# Design review of a minibinder against TraSA

The target is the FtsK domain of the transfer protein TraSA from Streptomyces ambofaciens.

Target sequence: DGAVHYRDYRAVPHGLTLGATESGKSVYQRNLVAGLAPHHVALVGIDCKQGVELFPLARRFSALADNPDTALDLLEALVGHMEDVYQLIRAEQRISVAVPDAEIAADIWDLREDLRPVPVVVLVDEVAELALFATKDEEKRRDRIITALVRLAQLGRAAGIYLEICGQRFGSELGKGITMLRAQLTGRTAHRVNDETSAN

Starting binder sequence: MEKLDKKELENFLKKLKEIAEDFEEKNGKDDESTQARLVFVNQAIRVMEKVVERGPREVFKGLMGEIKLLLFVIPDYKEEVEELLEEGKKILS

All structures and outcomes here come from computational prediction, and none has been measured in an assay.

1. The binder replacements A36G and R37K, both in helix 2, come out behind the starting sequence in the prediction. G36 keeps the backbone hydrogen bond to target S62 but loses alanine's contact with target R60, while K37 bonds to the S62 backbone where arginine rests against that residue. The pose shifts. Glycine may loosen the helix, though neither replacement is tested alone.

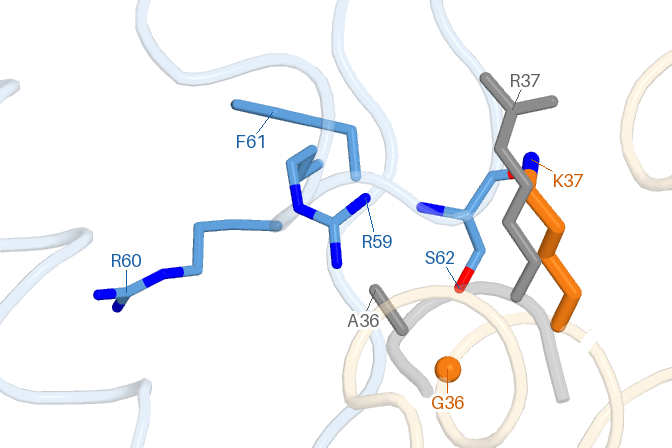
A36G and R37K near target R59 to S62, with old side chains in gray, new ones in orange and target residues in blue. Each close-up shows one of several predicted models, with close polar atoms joined by dashes; the description keeps to bonds found in a majority of the models.

2. K14D in helix 1 and F72H in helix 3 leave the prediction about level with the parent sequence, still the starting design. Position 14 has no steady target contact either way. H72 keeps phenylalanine's contacts with target D73 and L74 and trades A77 for a hydrogen bond to the D73 backbone, perhaps an even exchange.

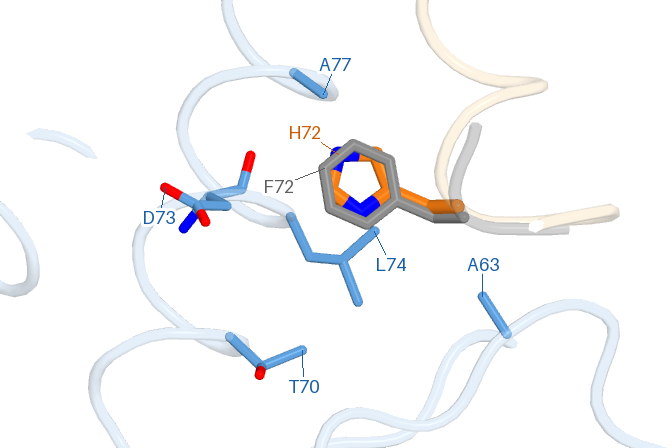
F72H beside target D73, L74 and A77.

3. A36L with K50V, both in helix 2, is disfavored by the calculation. L36 retains alanine's contacts with target R60 and S62, but binder E32 and S33 stop resting against target R59. V50 still meets target L115 but gives up lysine's salt bridge to D114. Either the added bulk or the missing charge could be responsible.

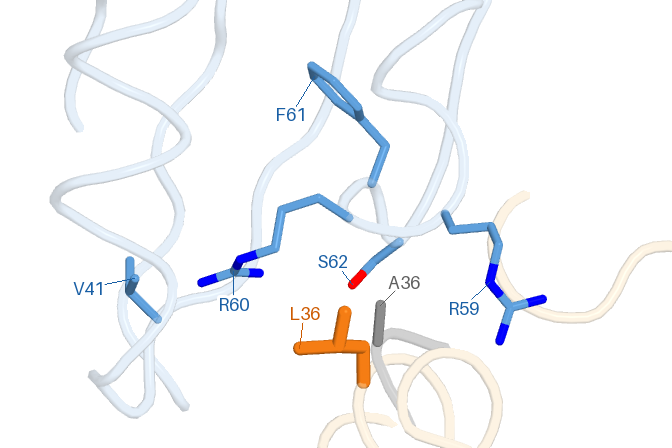
A36L among target R59, R60 and S62.

4. With R46K in helix 2 and V59L in helix 3, the modelled interface improves, and this variant becomes the parent sequence. K46 settles against target D114, which arginine only grazes. L59 keeps valine's contact with target L88 and also reaches L115. The longer hydrophobic side chain plausibly suits these leucines, although the gain belongs to the pair.

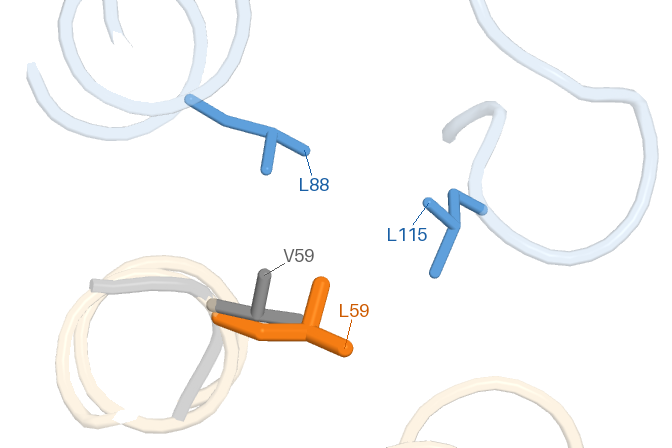
V59L with target L88 and L115.

5. E32I in helix 2 has a neutral predicted effect and is not kept. Isoleucine loses glutamate's salt bridge and close contact with target R59. The pose shifts, bringing binder F40 against target V44 and H81, which may compensate.

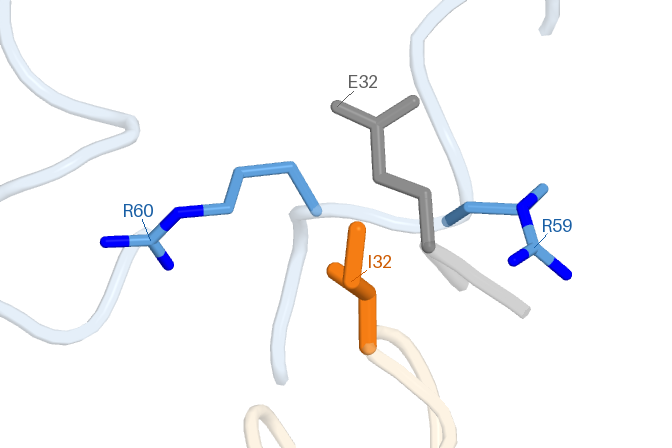
E32I next to target R59 and R60.

6. For A36D, the predicted effect is strongly negative. Aspartate gives up alanine's contact with target R60 and its backbone bond to S62, and binder E32 and S33 lose their bonds to target R59. Although the nearby arginines might seem to invite an acid, the site probably lacks room for a charged group that needs to stay hydrated.

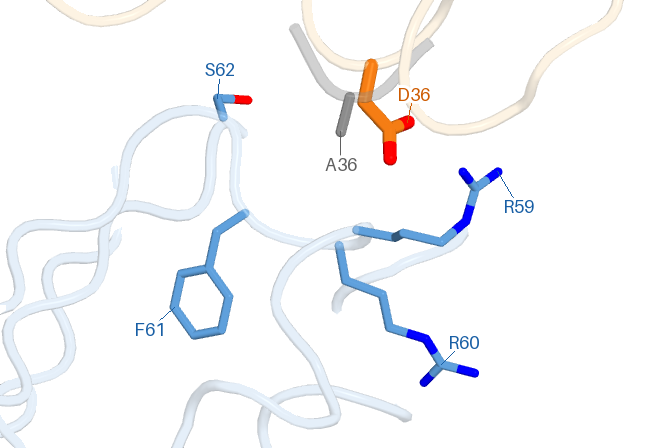
A36D alongside target R59, R60 and S62.

7. N42D in helix 2 and E66M in helix 3 make little difference to the prediction, so the parent sequence stands. Neither residue at position 42 steadily engages the target. M66 keeps glutamate's contact with target H81 and adds P117, but the backbone bond between binder S33 and target R59 disappears.

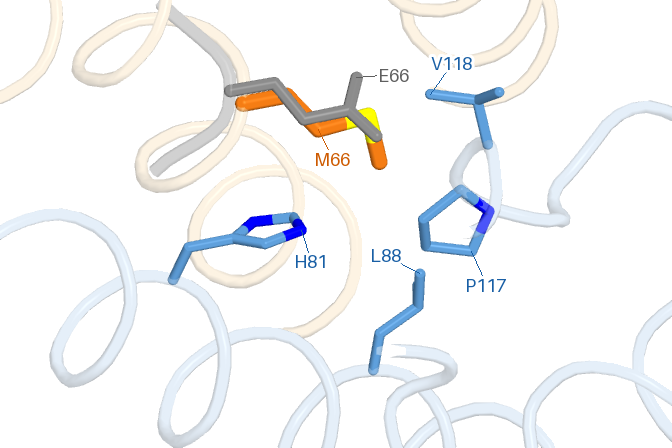
E66M near target H81 and P117.

8. Q43K in helix 2, combined with E66M, comes out slightly ahead in the prediction, and both are carried forward. K43 keeps glutamine's hydrogen bond to the target R116 backbone, adds a backbone bond and salt bridge with E113, and lies along R116, P117 and V118. M66 again reaches target P117. Lysine's length and charged tip appear to suit this loop, but its contribution is not isolated.

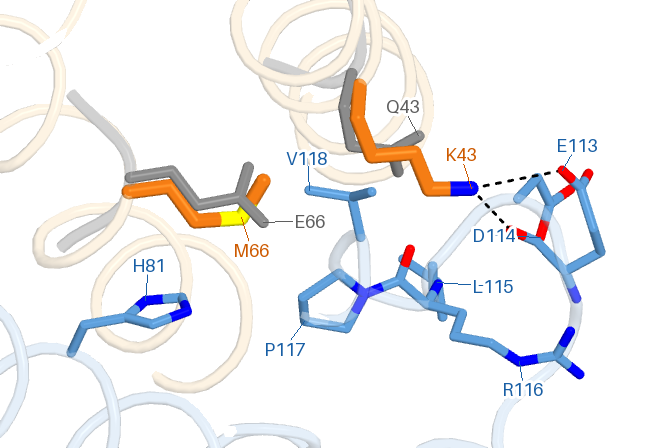
Q43K and E66M with target H81 and the E113 to V118 loop.

9. The modelled interface deteriorates sharply with R37P and K43F. P37 hardly reaches target S62, where arginine rests, and proline probably distorts helix 2. F43 lies against target L115 to P117 but cannot supply lysine's hydrogen bonds or salt bridge. Both replacements are plausible causes.

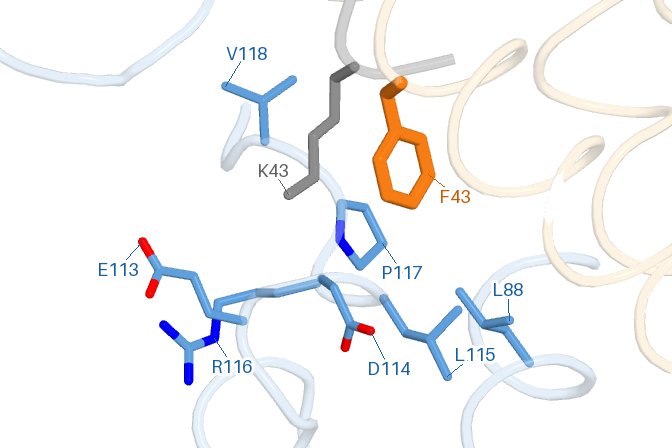
K43F beside target E113 to V118.

10. A36N with M66H falls far behind the parent sequence in the prediction. N36 keeps alanine's contacts and adds a hydrogen bond to the target R59 backbone, while H66 loses methionine's close fit with target H81 and P117. Binder K43 also loses its salt bridge to target E113. An extra hydrogen bond evidently does not ensure a better variant.

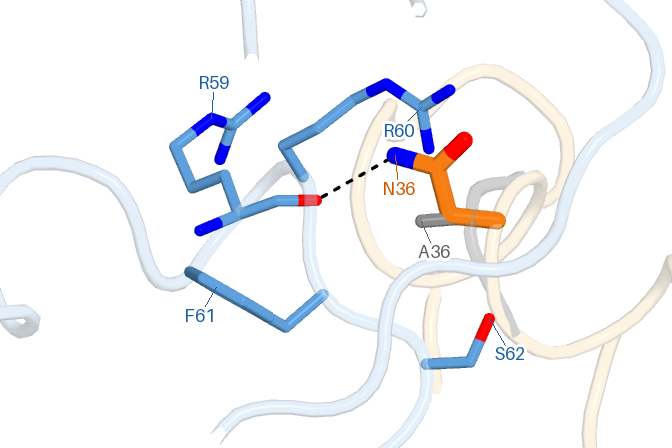
A36N near target R59, R60 and S62.

11. The calculation disfavors the helix 2 pair S33Y and K43H. Tyrosine, like serine in the parent sequence, only brushes target R59. H43 bonds to the backbone of target L115 and R116 but loses lysine's links to E113. The salt bridge from binder D31 to target R59 also goes, so the cost may be spread along the helix.

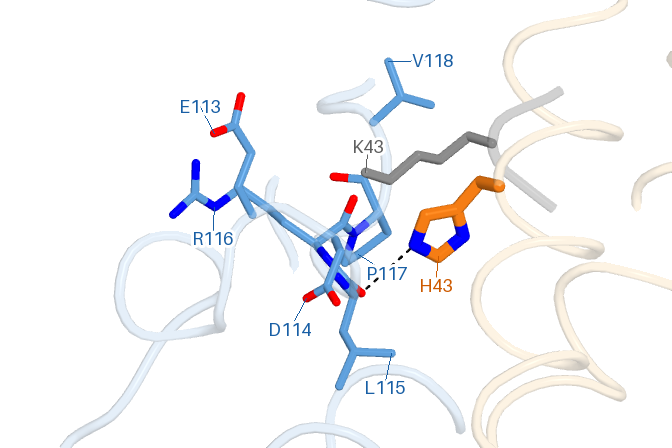
K43H with target E113, L115 and R116.

12. F40V in helix 2 has a slightly positive predicted effect and joins the parent sequence. Phenylalanine rests on target V118, whereas valine only skims A42, S62 and V118. Binder S33 regains its backbone bond to target R59. Valine's own contacts do not explain the gain, which may reflect a subtle reseating of the helix.

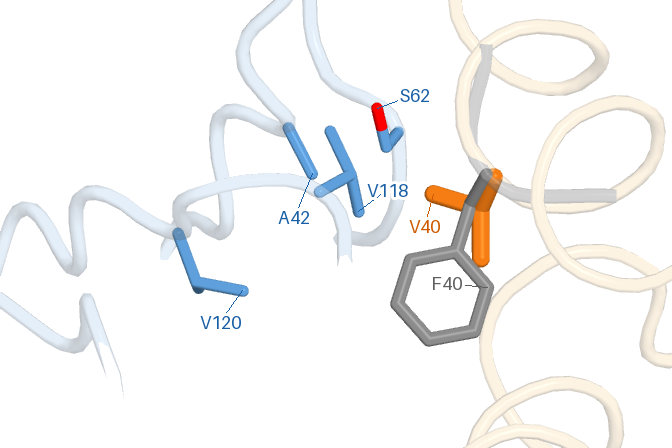
F40V among target A42, S62, V118 and V120.

13. V40M with K43Q ties with the parent sequence in the prediction and is not kept. M40 meets target A42 and V118 more closely than valine does. Q43 loses the salt bridge to target E113 but preserves the bonds to the E113 and R116 backbone, suggesting that these matter more than the charge.

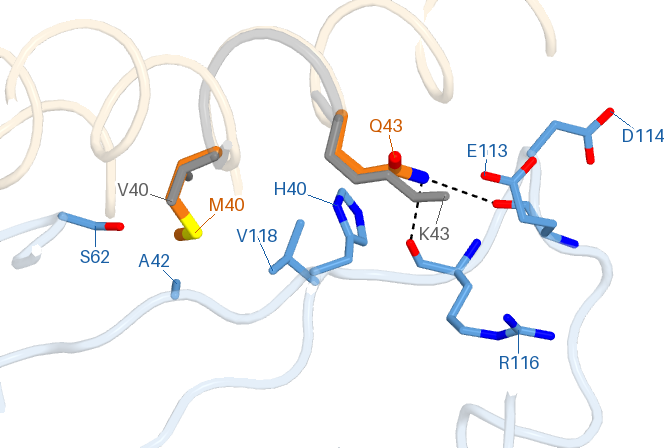
K43Q and V40M near target A42, E113, R116 and V118.

14. The predicted effect of V39L in helix 2 with F72M is negative. L39 extends valine's contacts with target H40 and V41 to A42 and V118, while M72 keeps target D73 and L74 but loses A77. That loss is tolerated in variant 2, so the contacts offer no clear explanation.

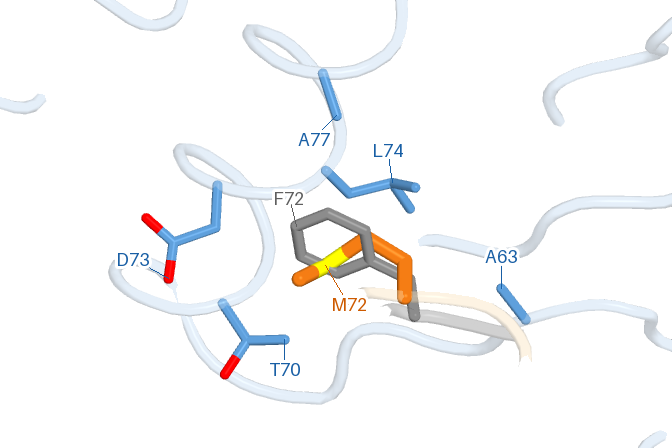
F72M beside target D73, L74 and A77.

15. V40M alone leaves the modelled interface about as good as before, and valine stays. Methionine makes firmer contact with target A42 without apparent benefit. This also suggests that K43Q is close to neutral in variant 13.

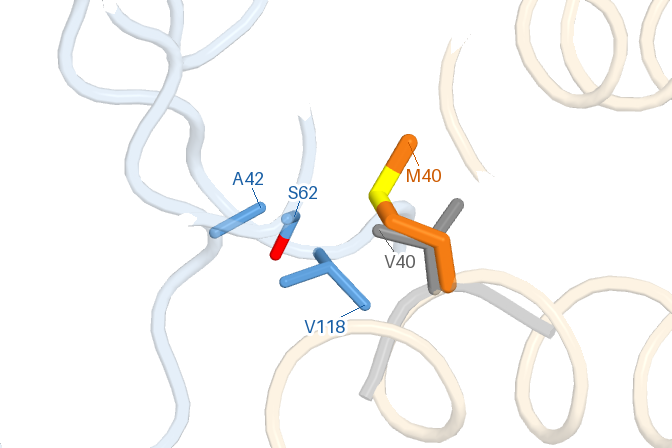
V40M with target A42, S62 and V118.

16. R37F is strongly disfavored by the calculation. Arginine rests against target S62, but with phenylalanine the binder cannot be placed reliably, so there are no new contacts to interpret. A rigid aromatic ring may be a poor substitute for a flexible, charged side chain here.

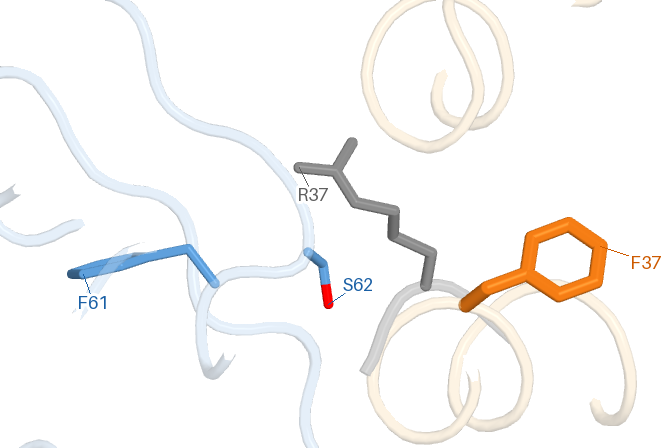
R37F next to target F61 and S62.

17. E32I, now made in the current parent sequence, is again neutral in the prediction and is not kept. Isoleucine loses the salt bridge to target R59 but this time stays against that residue. Together with variant 5, this suggests that the salt bridge is dispensable.

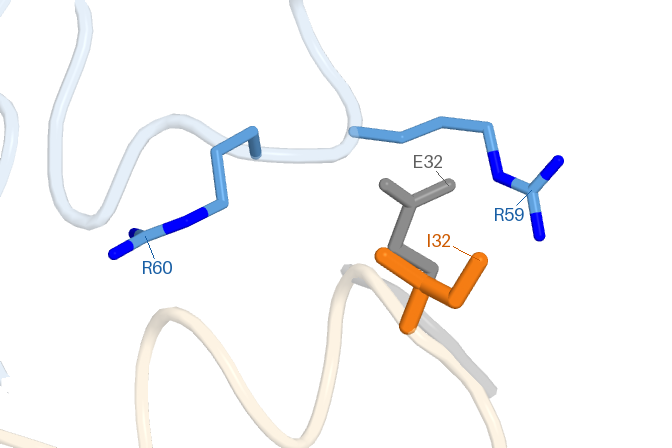
E32I alongside target R59 and R60.

The best design is variant 12, which carries F40V, Q43K, R46K, V59L and E66M. It comes out far ahead of the start in the prediction, with a confidently modelled interface.

Final binder sequence: MEKLDKKELENFLKKLKEIAEDFEEKNGKDDESTQARLVVVNKAIKVMEKVVERGPRELFKGLMGMIKLLLFVIPDYKEEVEELLEEGKKILS

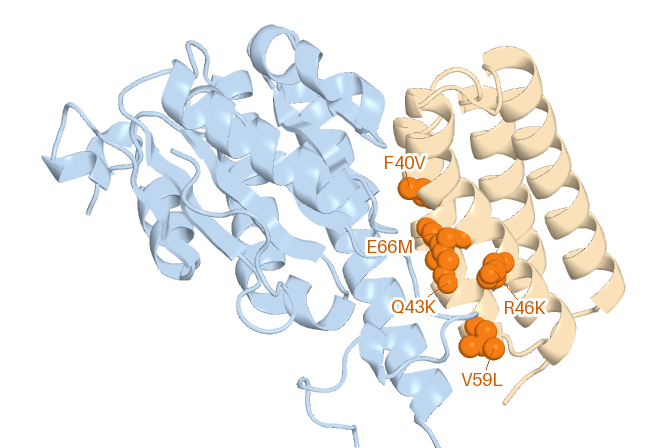
The final complex, with the target in pale blue, the binder in pale orange and side chains that differ from the start as orange spheres.

The predictions favor a binder whose helix 2 spans the target's R59 to S62 segment and its E113 to V118 loop. At the first site, they favor keeping binder A36 and R37, with D31, E32 and S33 meeting target R59. Aspartate at 36 and phenylalanine at 37 are each very costly, and every paired variant altering either position also falls behind. At the loop, binder position 43 appears to need a flexible hydrogen bond donor, lysine or glutamine, while K46, V47 and K50 cover target D114 and L115. Variants with a ring at 43 or valine at 50 fare worse, though each carries another replacement.

On helix 3, the favored design presents hydrophobic side chains: L59 against target L88, M66 against target H81 and P117, and L69 and F72 along the target helix from D73 to H81. Binder positions 32 and 40 are more forgiving, with isoleucine tolerated at the first and valine or methionine sufficient at the second. Added contacts alone are a poor guide, and the predictions favor preserving the close fit around target R60 and S62.